# Designing a minibinder against the ferric uptake regulation protein

The target is the bacterial ferric uptake regulation protein.

Target sequence: MITHKAKDIFKDYLFEKGLRNTRQREEILNVFFSADKHITVEELFNMLKKTVPGIGYATVHRNLILLCECGLAEEIKIGKQKSRYEPKFGHEHHDHLICMKCGRFIEVNDDKIEKLQDKLAEANDFSPVRHKLEIYGYCKECR

Starting minibinder: MTERQREKRAFLLQEIDDYQWLLRSFKRTLRKWLRKLRNAGPDDREEYRYKIARSRQRIADAEEQIRLAREQLAALQ

Backbone model:
Amino acid sequence: MITHKAKDIFKDYLFEKGLRNTRQREEILNVFFSADKHITVEELFNMLKKTVPGIGYATVHRNLILLCECGLAEEIKIGKQKSRYEPKFGHEHHDHLICMKCGRFIEVNDDKIEKLQDKLAEANDFSPVRHKLEIYGYCKECR
Amino acid sequence: MTERQREKRAFLLQEIDDYQWLLRSFKRTLRKWLRKLRNAGPDDREEYRYKIARSRQRIADAEEQIRLAREQLAALQ
Repeated sequence: MITHKAKDIFKDYLFEKGLRNTRQREEILNVFFSADKHITVEELFNMLKKTVPGIGYATVHRNLILLCECGLAEEIKIGKQKSRYEPKFGHEHHDHLICMKCGRFIEVNDDKIEKLQDKLAEANDFSPVRHKLEIYGYCKECR
Repeated sequence: MTERQREKRAFLLQEIDDYQWLLRSFKRTLRKWLRKLRNAGPDDREEYRYKIARSRQRIADAEEQIRLAREQLAALQ
């Protein structure tokens, strides 16, 4: 789901760069923000071919980079995996299991782990402000 | 030239423009990481070498796609 604020941010950035906010670019934004996973350029391109016949691969890639430049996307690269892109607007930051072979991000949350992290910080007279948990390995399809 | 050929020509020209834009972006990124590698400490060097290699591959891929698109364009003329 895309908000008016995200559309306005992208539209304003395109205008600053001397680019038009075409219907094609709006559809790229809509489909990208509707994806419920971290997505590669190829995956987004294949989704867009269904609704924007004649769209080019380079066009999709260029617009993902533009979204990164204006802060609406973040490029995620793990080892030698293809880059994946995550919408930044309206998404929460979570703990992840990260597959080193296919690059899949699996969102996880475990209250027991959170409590252990708090206990570890307390045991070292430390006042935590934030943390990030990433576990690298292989998903069930890649192991 | 048929209407289908005109549409293919327009598509190819747009793809070339977009790949040329990507080339400029990837080359800027490459220059950034080359500069960072020059000043890098031991802990950062492997990461920066990886980013350089990725940028070089993206440049090569974009150059190849431009070459292929230009060949197709010439065949329409």

Every structure and outcome here is a computed prediction, with no binding measurement behind it.

## The middle of helix 1 and its surroundings

The first variant swaps Y to F at position 19 and R to K at position 58, and is predicted to be neutral. In the starting design, binder Y19 rests on target A58, while binder R58, on helix 2, forms a salt bridge with target E75 and a hydrogen bond to target S83. Both swaps are conservative, but the variant's pose is too uncertain to show whether these contacts survive. The starting design remains the reference, the best design so far.

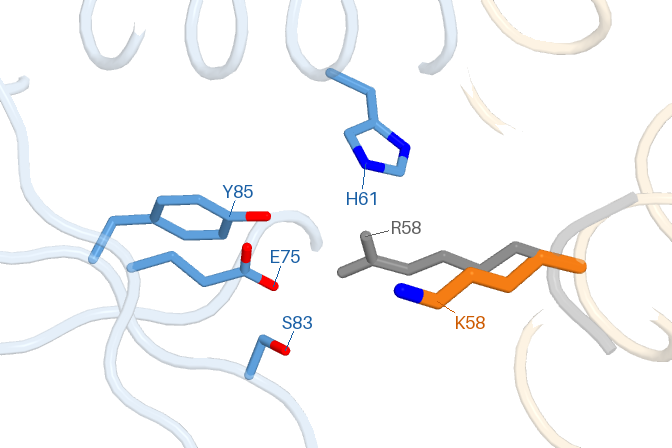
R to K at binder position 58 near target H61, E75, S83 and Y85, with the old side chain gray, the new one orange and target residues blue. In every panel, a dashed line is a polar contact in that particular model; only those that persist from model to model count as bonds in the text.

Swapping R to M at position 28 gives a poorer predicted binder. Binder R28 has no lasting contact with the target, and the variant cannot be placed reliably, so the contacts do not explain the loss. The swap is dropped.

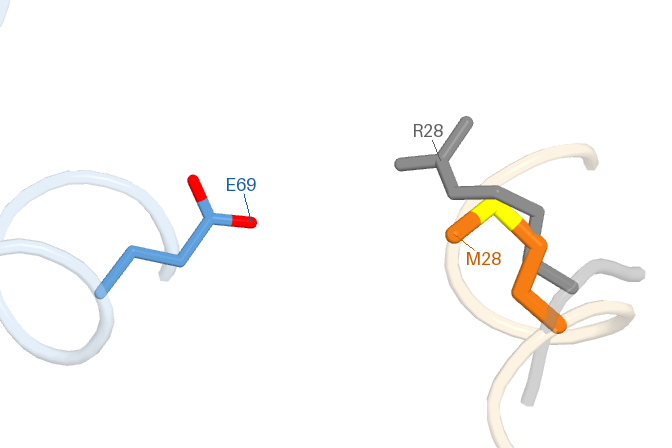
R to M at binder position 28, with target E69.

With S to Y at position 25, the modelled interaction gets much stronger. The small serine only grazes target I65, whereas the tyrosine lies against it. A broad ring probably covers this hydrophobic side chain in a way serine cannot. This variant becomes the reference.

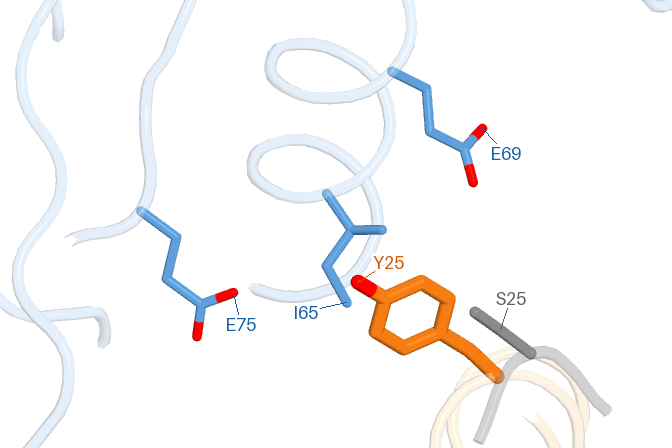
S to Y at binder position 25, with target I65, E69 and E75.

Next, F to L at position 26 is predicted to be strongly deleterious. Binder F26 leans on target H61, and with leucine there is no trustworthy pose. Since both residues are hydrophobic, the size or flatness of the ring may be what matters beside the histidine. F26 stays.

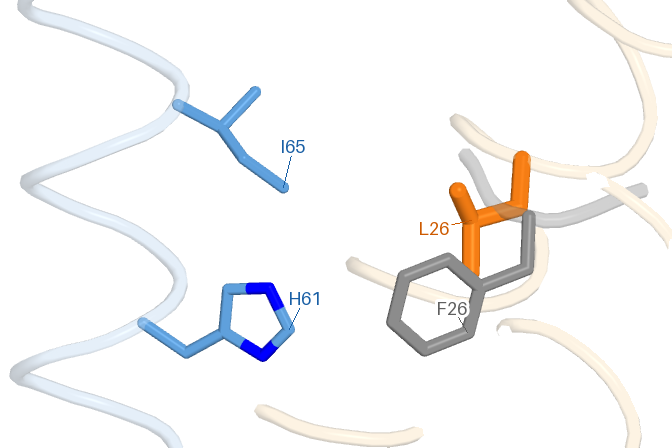
F to L at binder position 26, with target H61 and I65.

A variant combining Y to L at position 25 with E to Q at position 47 underperforms badly in silico. Binder Y25 covers target I65, while binder E47 has no regular partner on the target. Losing the ring is the likelier cause, but the swaps come together and the new pose is uncertain. Neither is kept.

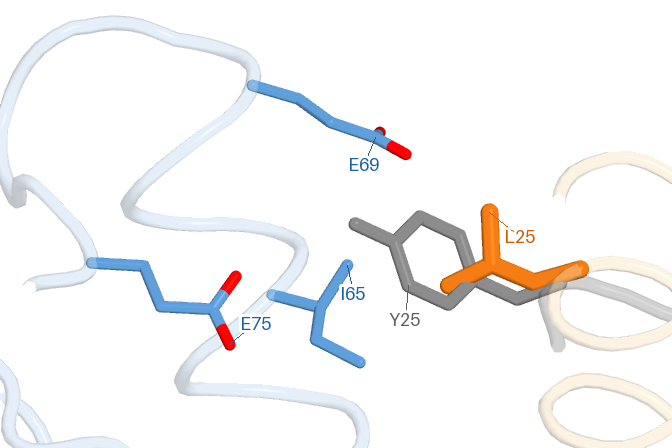
Y to L at binder position 25, with target I65, E69 and E75.

## The start of helix 1 and the face of helix 2

Swapping F to K at position 11 and Q to H at position 14 is predicted to impair binding severely. Binder F11 lies across target G54 and G56, where the lack of side chains lets a ring approach the backbone. Lysine keeps only G54, and binder E15 also loses its packing against G56. At position 14, glutamine brushes target T59, and histidine brushes target Q24 and T59. Poorer coverage of the glycine loop is a plausible cause, though either swap could contribute. The reference is unchanged.

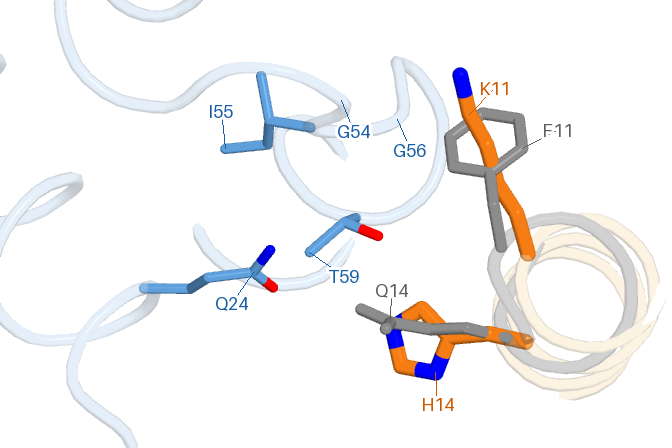
F to K at binder position 11 and Q to H at 14, with target Q24, G54, G56 and T59.

The pair Y to A at position 50 and R to N at position 54 outperforms the reference in silico. Alanine gives up the tyrosine's contact with target K80. Asparagine loses the arginine's hydrogen bond to target S83 but settles against target K77, and binder F26 gains a contact with target I65. Removing a positive charge near the target's lysines may help, as may reducing bulk, but the credit belongs to the pair. Both swaps enter the reference.

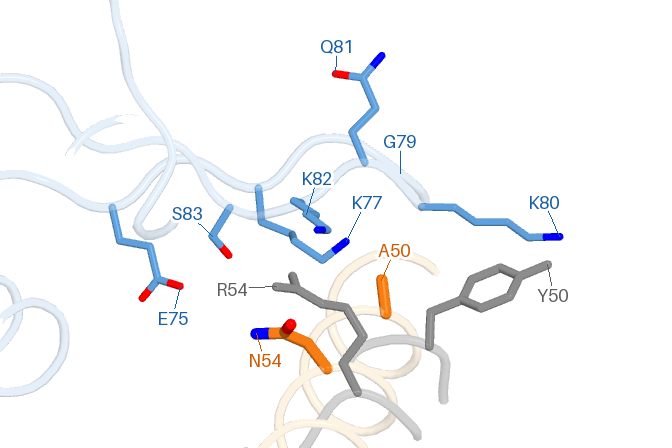
Y to A at binder position 50 and R to N at 54, with target K77, K80 and S83.

After Q to M at position 14, the modelled interaction gets far weaker. The glutamine's light touch on target T59 disappears, and so does the salt bridge between binder D17 and target R62. Glutamine may support this polar patch indirectly, which would explain so large an effect from so marginal a contact. Q14 is retained.

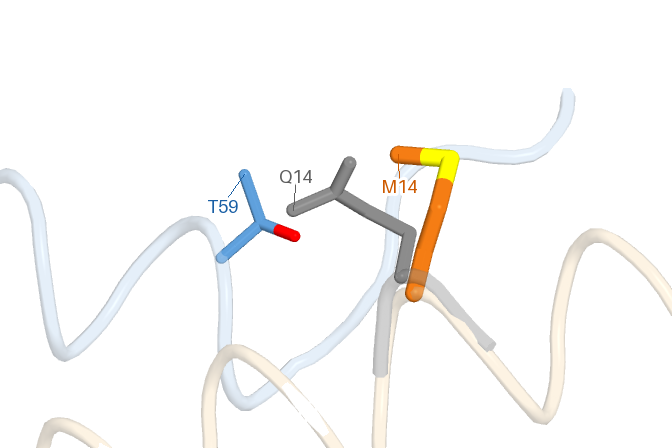
Q to M at binder position 14, with target T59.

Swapping E to I at position 15 and R to L at position 58 yields a much poorer predicted binder. Binder E15 sits against target G56 and A58 and hydrogen-bonds to the A58 backbone and to T59, at the start of a target helix, where a carboxylate is well suited. Binder R58 engages target E75 and S83. Neither hydrophobic replacement can make such bonds or holds any contact. Binder F11 also loses target G56, and binder F26 loses target I65. The blame cannot be divided, and both swaps are discarded.

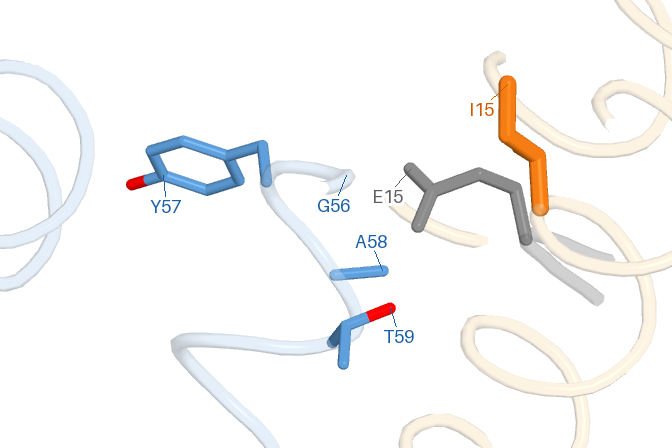
E to I at binder position 15, with target G56, Y57, A58 and T59.

## The aromatic flanks of the interface

On its own, Y to M at position 25 is predicted to be highly deleterious. Methionine gives up the contact with target I65 and merely skims target E69. A flexible hydrophobic chain apparently cannot stand in for the rigid ring, so Y25 stays.

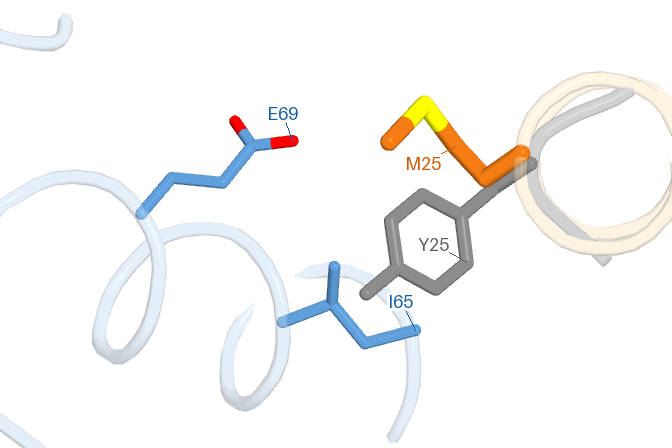
Y to M at binder position 25, with target I65 and E69.

The variant with Y to I at position 19 underperforms in silico and is set aside. Tyrosine sits firmly against target A58, which the shorter, branched isoleucine hardly reaches. Together with the neutral variant that carries phenylalanine here, this suggests that the ring matters more than its hydroxyl.

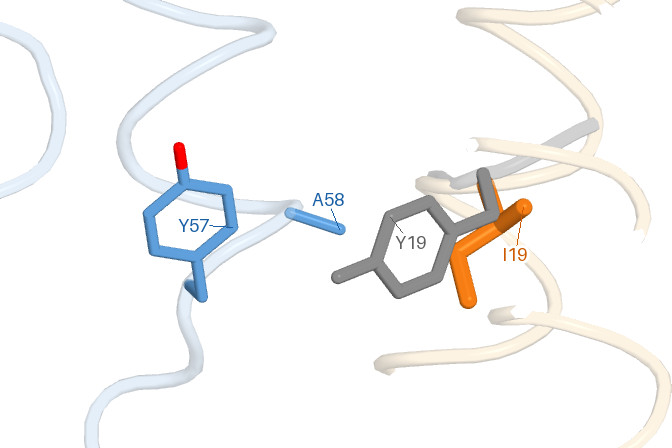
Y to I at binder position 19, with target Y57 and A58.

Swapping N to H at position 39 and K to Y at position 51 is predicted to improve binding. Position 39 makes no lasting target contact with either residue. At position 51, a lysine with no partner becomes a tyrosine lying against target K77, whose long side chain suits an aromatic neighbour. Binder W33 also reaches K77, binder Y19 gains target Y57, and binder R58 moves its salt bridge from target E75 to E42. In exchange, binder F26 leaves target I65 and binder N54 leaves K77. Y51 is the likelier contributor, though it is not tested alone, and both swaps join the reference.

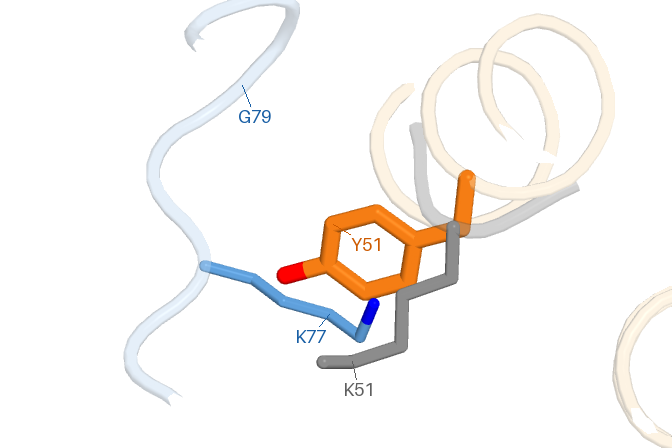
K to Y at binder position 51, with target K77 and G79.

When Y to S at position 25 and Y to K at position 51 restore the starting residues, the modelled interaction gets much weaker. Serine only grazes target I65, and lysine lets go of target K77. Binder W33 loses K77 too, binder Y19 loses target Y57, and binder R58 returns to target E75. Binder N54 regains K77 and binder E15 adds a hydrogen bond to the target Y57 backbone, apparently without compensating. Both tyrosines stay.

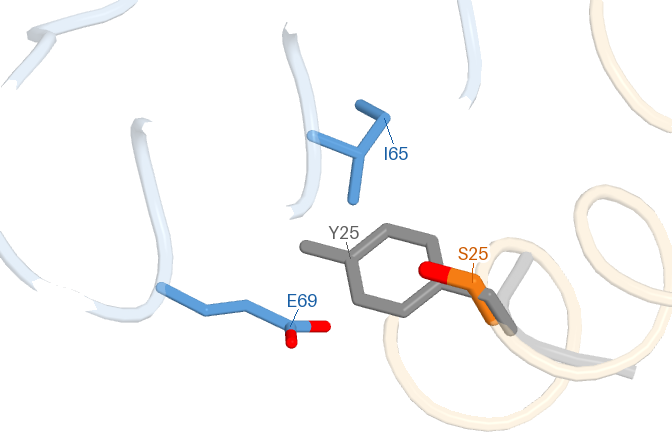
Y to S at binder position 25, with target I65 and E69 and the old binder laid onto the new pose.

A single swap, W to I at position 21, is predicted to impair binding greatly. Binder W21 spans target R62, I65 and L66, offering a wide ring to the arginine and both hydrophobic side chains. Isoleucine is probably too small for this role, although its pose is too doubtful to inspect. W21 is kept.

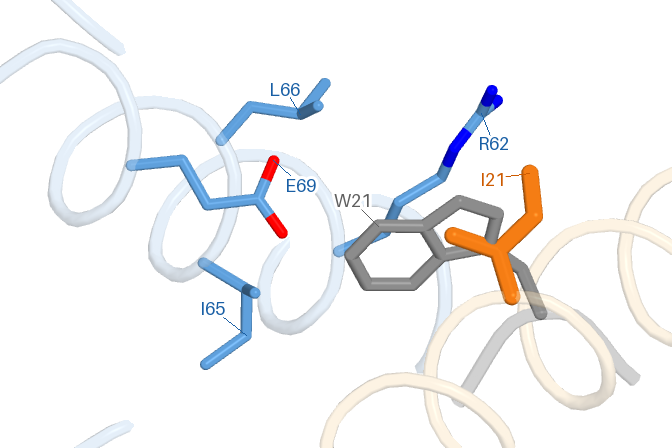
W to I at binder position 21, with target R62, I65, L66 and E69.

## Around target R62 and the K80 loop

Swapping D to E at position 17 and A to E at position 50 makes a poorer predicted binder. Binder D17 forms a salt bridge with target R62, but the longer glutamate only brushes it, despite having the same charge. Binder A50, which in the current reference rests against target K80, becomes a glutamate that skims G79 and K80 without forming a salt bridge. Binder R58 regains target E75 and S83, while binder E15 loses its bond to the target T59 backbone, and binder Y19 and W33 lose target Y57 and K77, respectively. Complementary charge seems to need suitable geometry too. Neither swap is adopted.

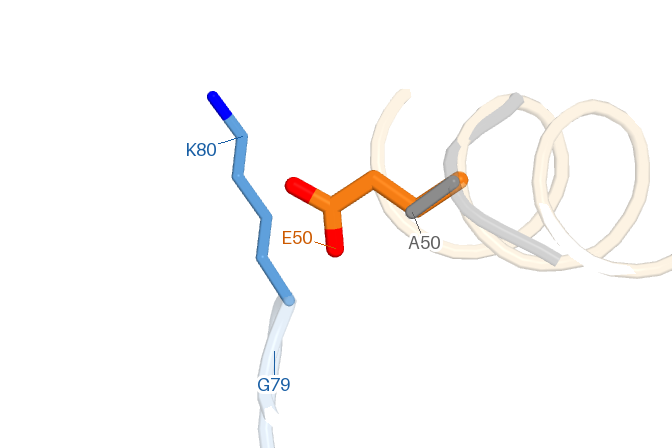
A to E at binder position 50, with target G79 and K80.

The variant with L to V at position 22 and Y to R at position 25 underperforms by a wide margin in silico. Binder L22 nestles among target A58, H61 and R62, and valine trades A58 for I65. Arginine abandons target I65 for a salt bridge with target E69, and binder R58 loses target E42, Y57 and H61. Although the swaps are not separated, the result fits the other losses seen when Y25 is replaced. The reference stands.

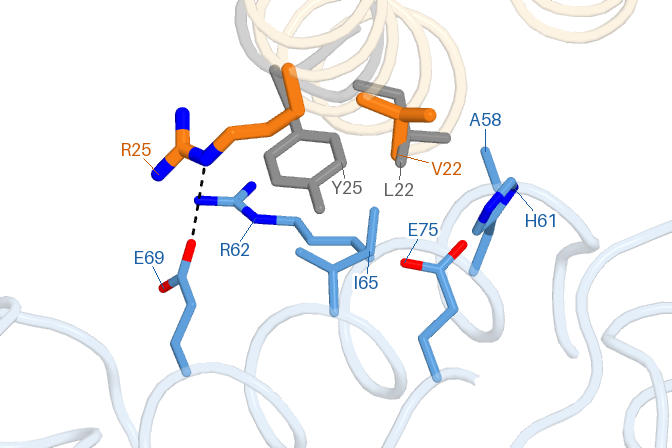
L to V at binder position 22 and Y to R at 25, with target A58, H61, R62, I65 and E69.

Swapping F to M at position 11 and N to R at position 54 is predicted to be deleterious, and the pair is rejected. Methionine, like lysine earlier, keeps target G54 but loses G56, and binder E15 loses its packing on target G56 and A58 and its bond to the A58 backbone. Where asparagine only skims the target loop, arginine lies against K77 and hydrogen-bonds to the backbone of G79 and Q81. Binder R58 also regains target E75 and S83. These gains appear not to offset the loosening at the start of helix 1, though arginine may itself carry a cost.

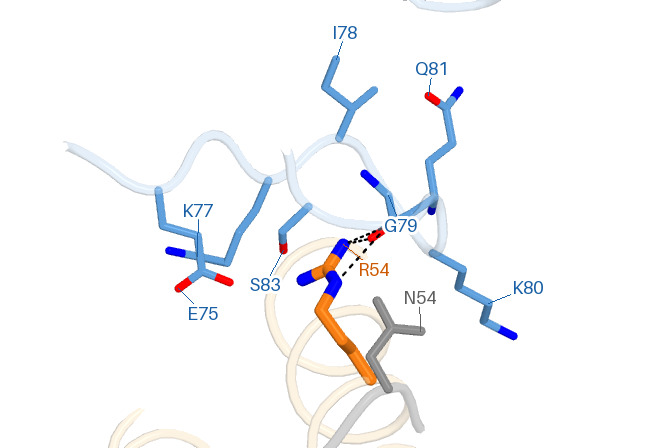
N to R at binder position 54, with target K77, G79 and Q81.

## What the predictions favor

The best design carries S to Y at position 25, N to H at 39, Y to A at 50, K to Y at 51 and R to N at 54. It is a far better predicted binder than the start, and its interface is modelled with confidence.

Final sequence: MTERQREKRAFLLQEIDDYQWLLRYFKRTLRKWLRKLRHAGPDDREEYRAYIANSRQRIADAEEQIRLAREQLAALQ

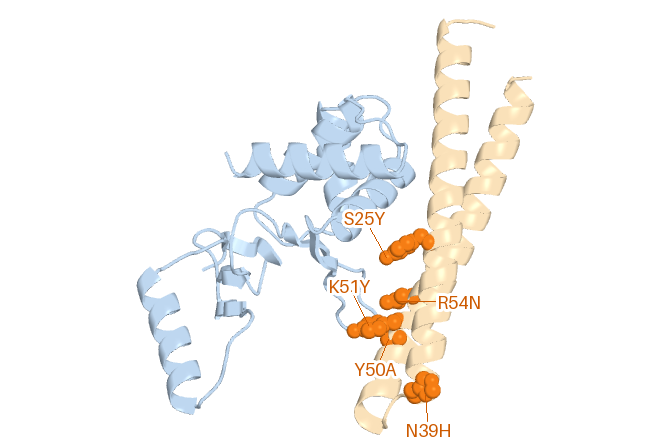
The final complex, with the target pale blue, the binder pale orange and side chains that differ from the start as orange spheres.

The predictions favor an aromatic face on binder helix 1: F11 over target G54 and G56, Y19 against Y57 and A58, W21 across R62, I65 and L66, Y25 on I65, and F26 on H61. Binder L22 sits in their midst. Alongside them, the models favor well-placed acids, with binder E15 bonding to target A58 and T59, and binder D17 and D18 pairing with target R62. Binder Q14 is preferred to methionine nearby.

Toward the target's lysine-rich loop, the favored combination is binder Y51 and W33 around target K77, with small residues at binder positions 50 and 54. Binder R58 supplies a positive charge for target E42 or E75.

The predictions argue against replacing the helix 1 rings with smaller or flexible side chains, making the polar positions hydrophobic, or giving up coverage of target I65 for a salt bridge at the rim.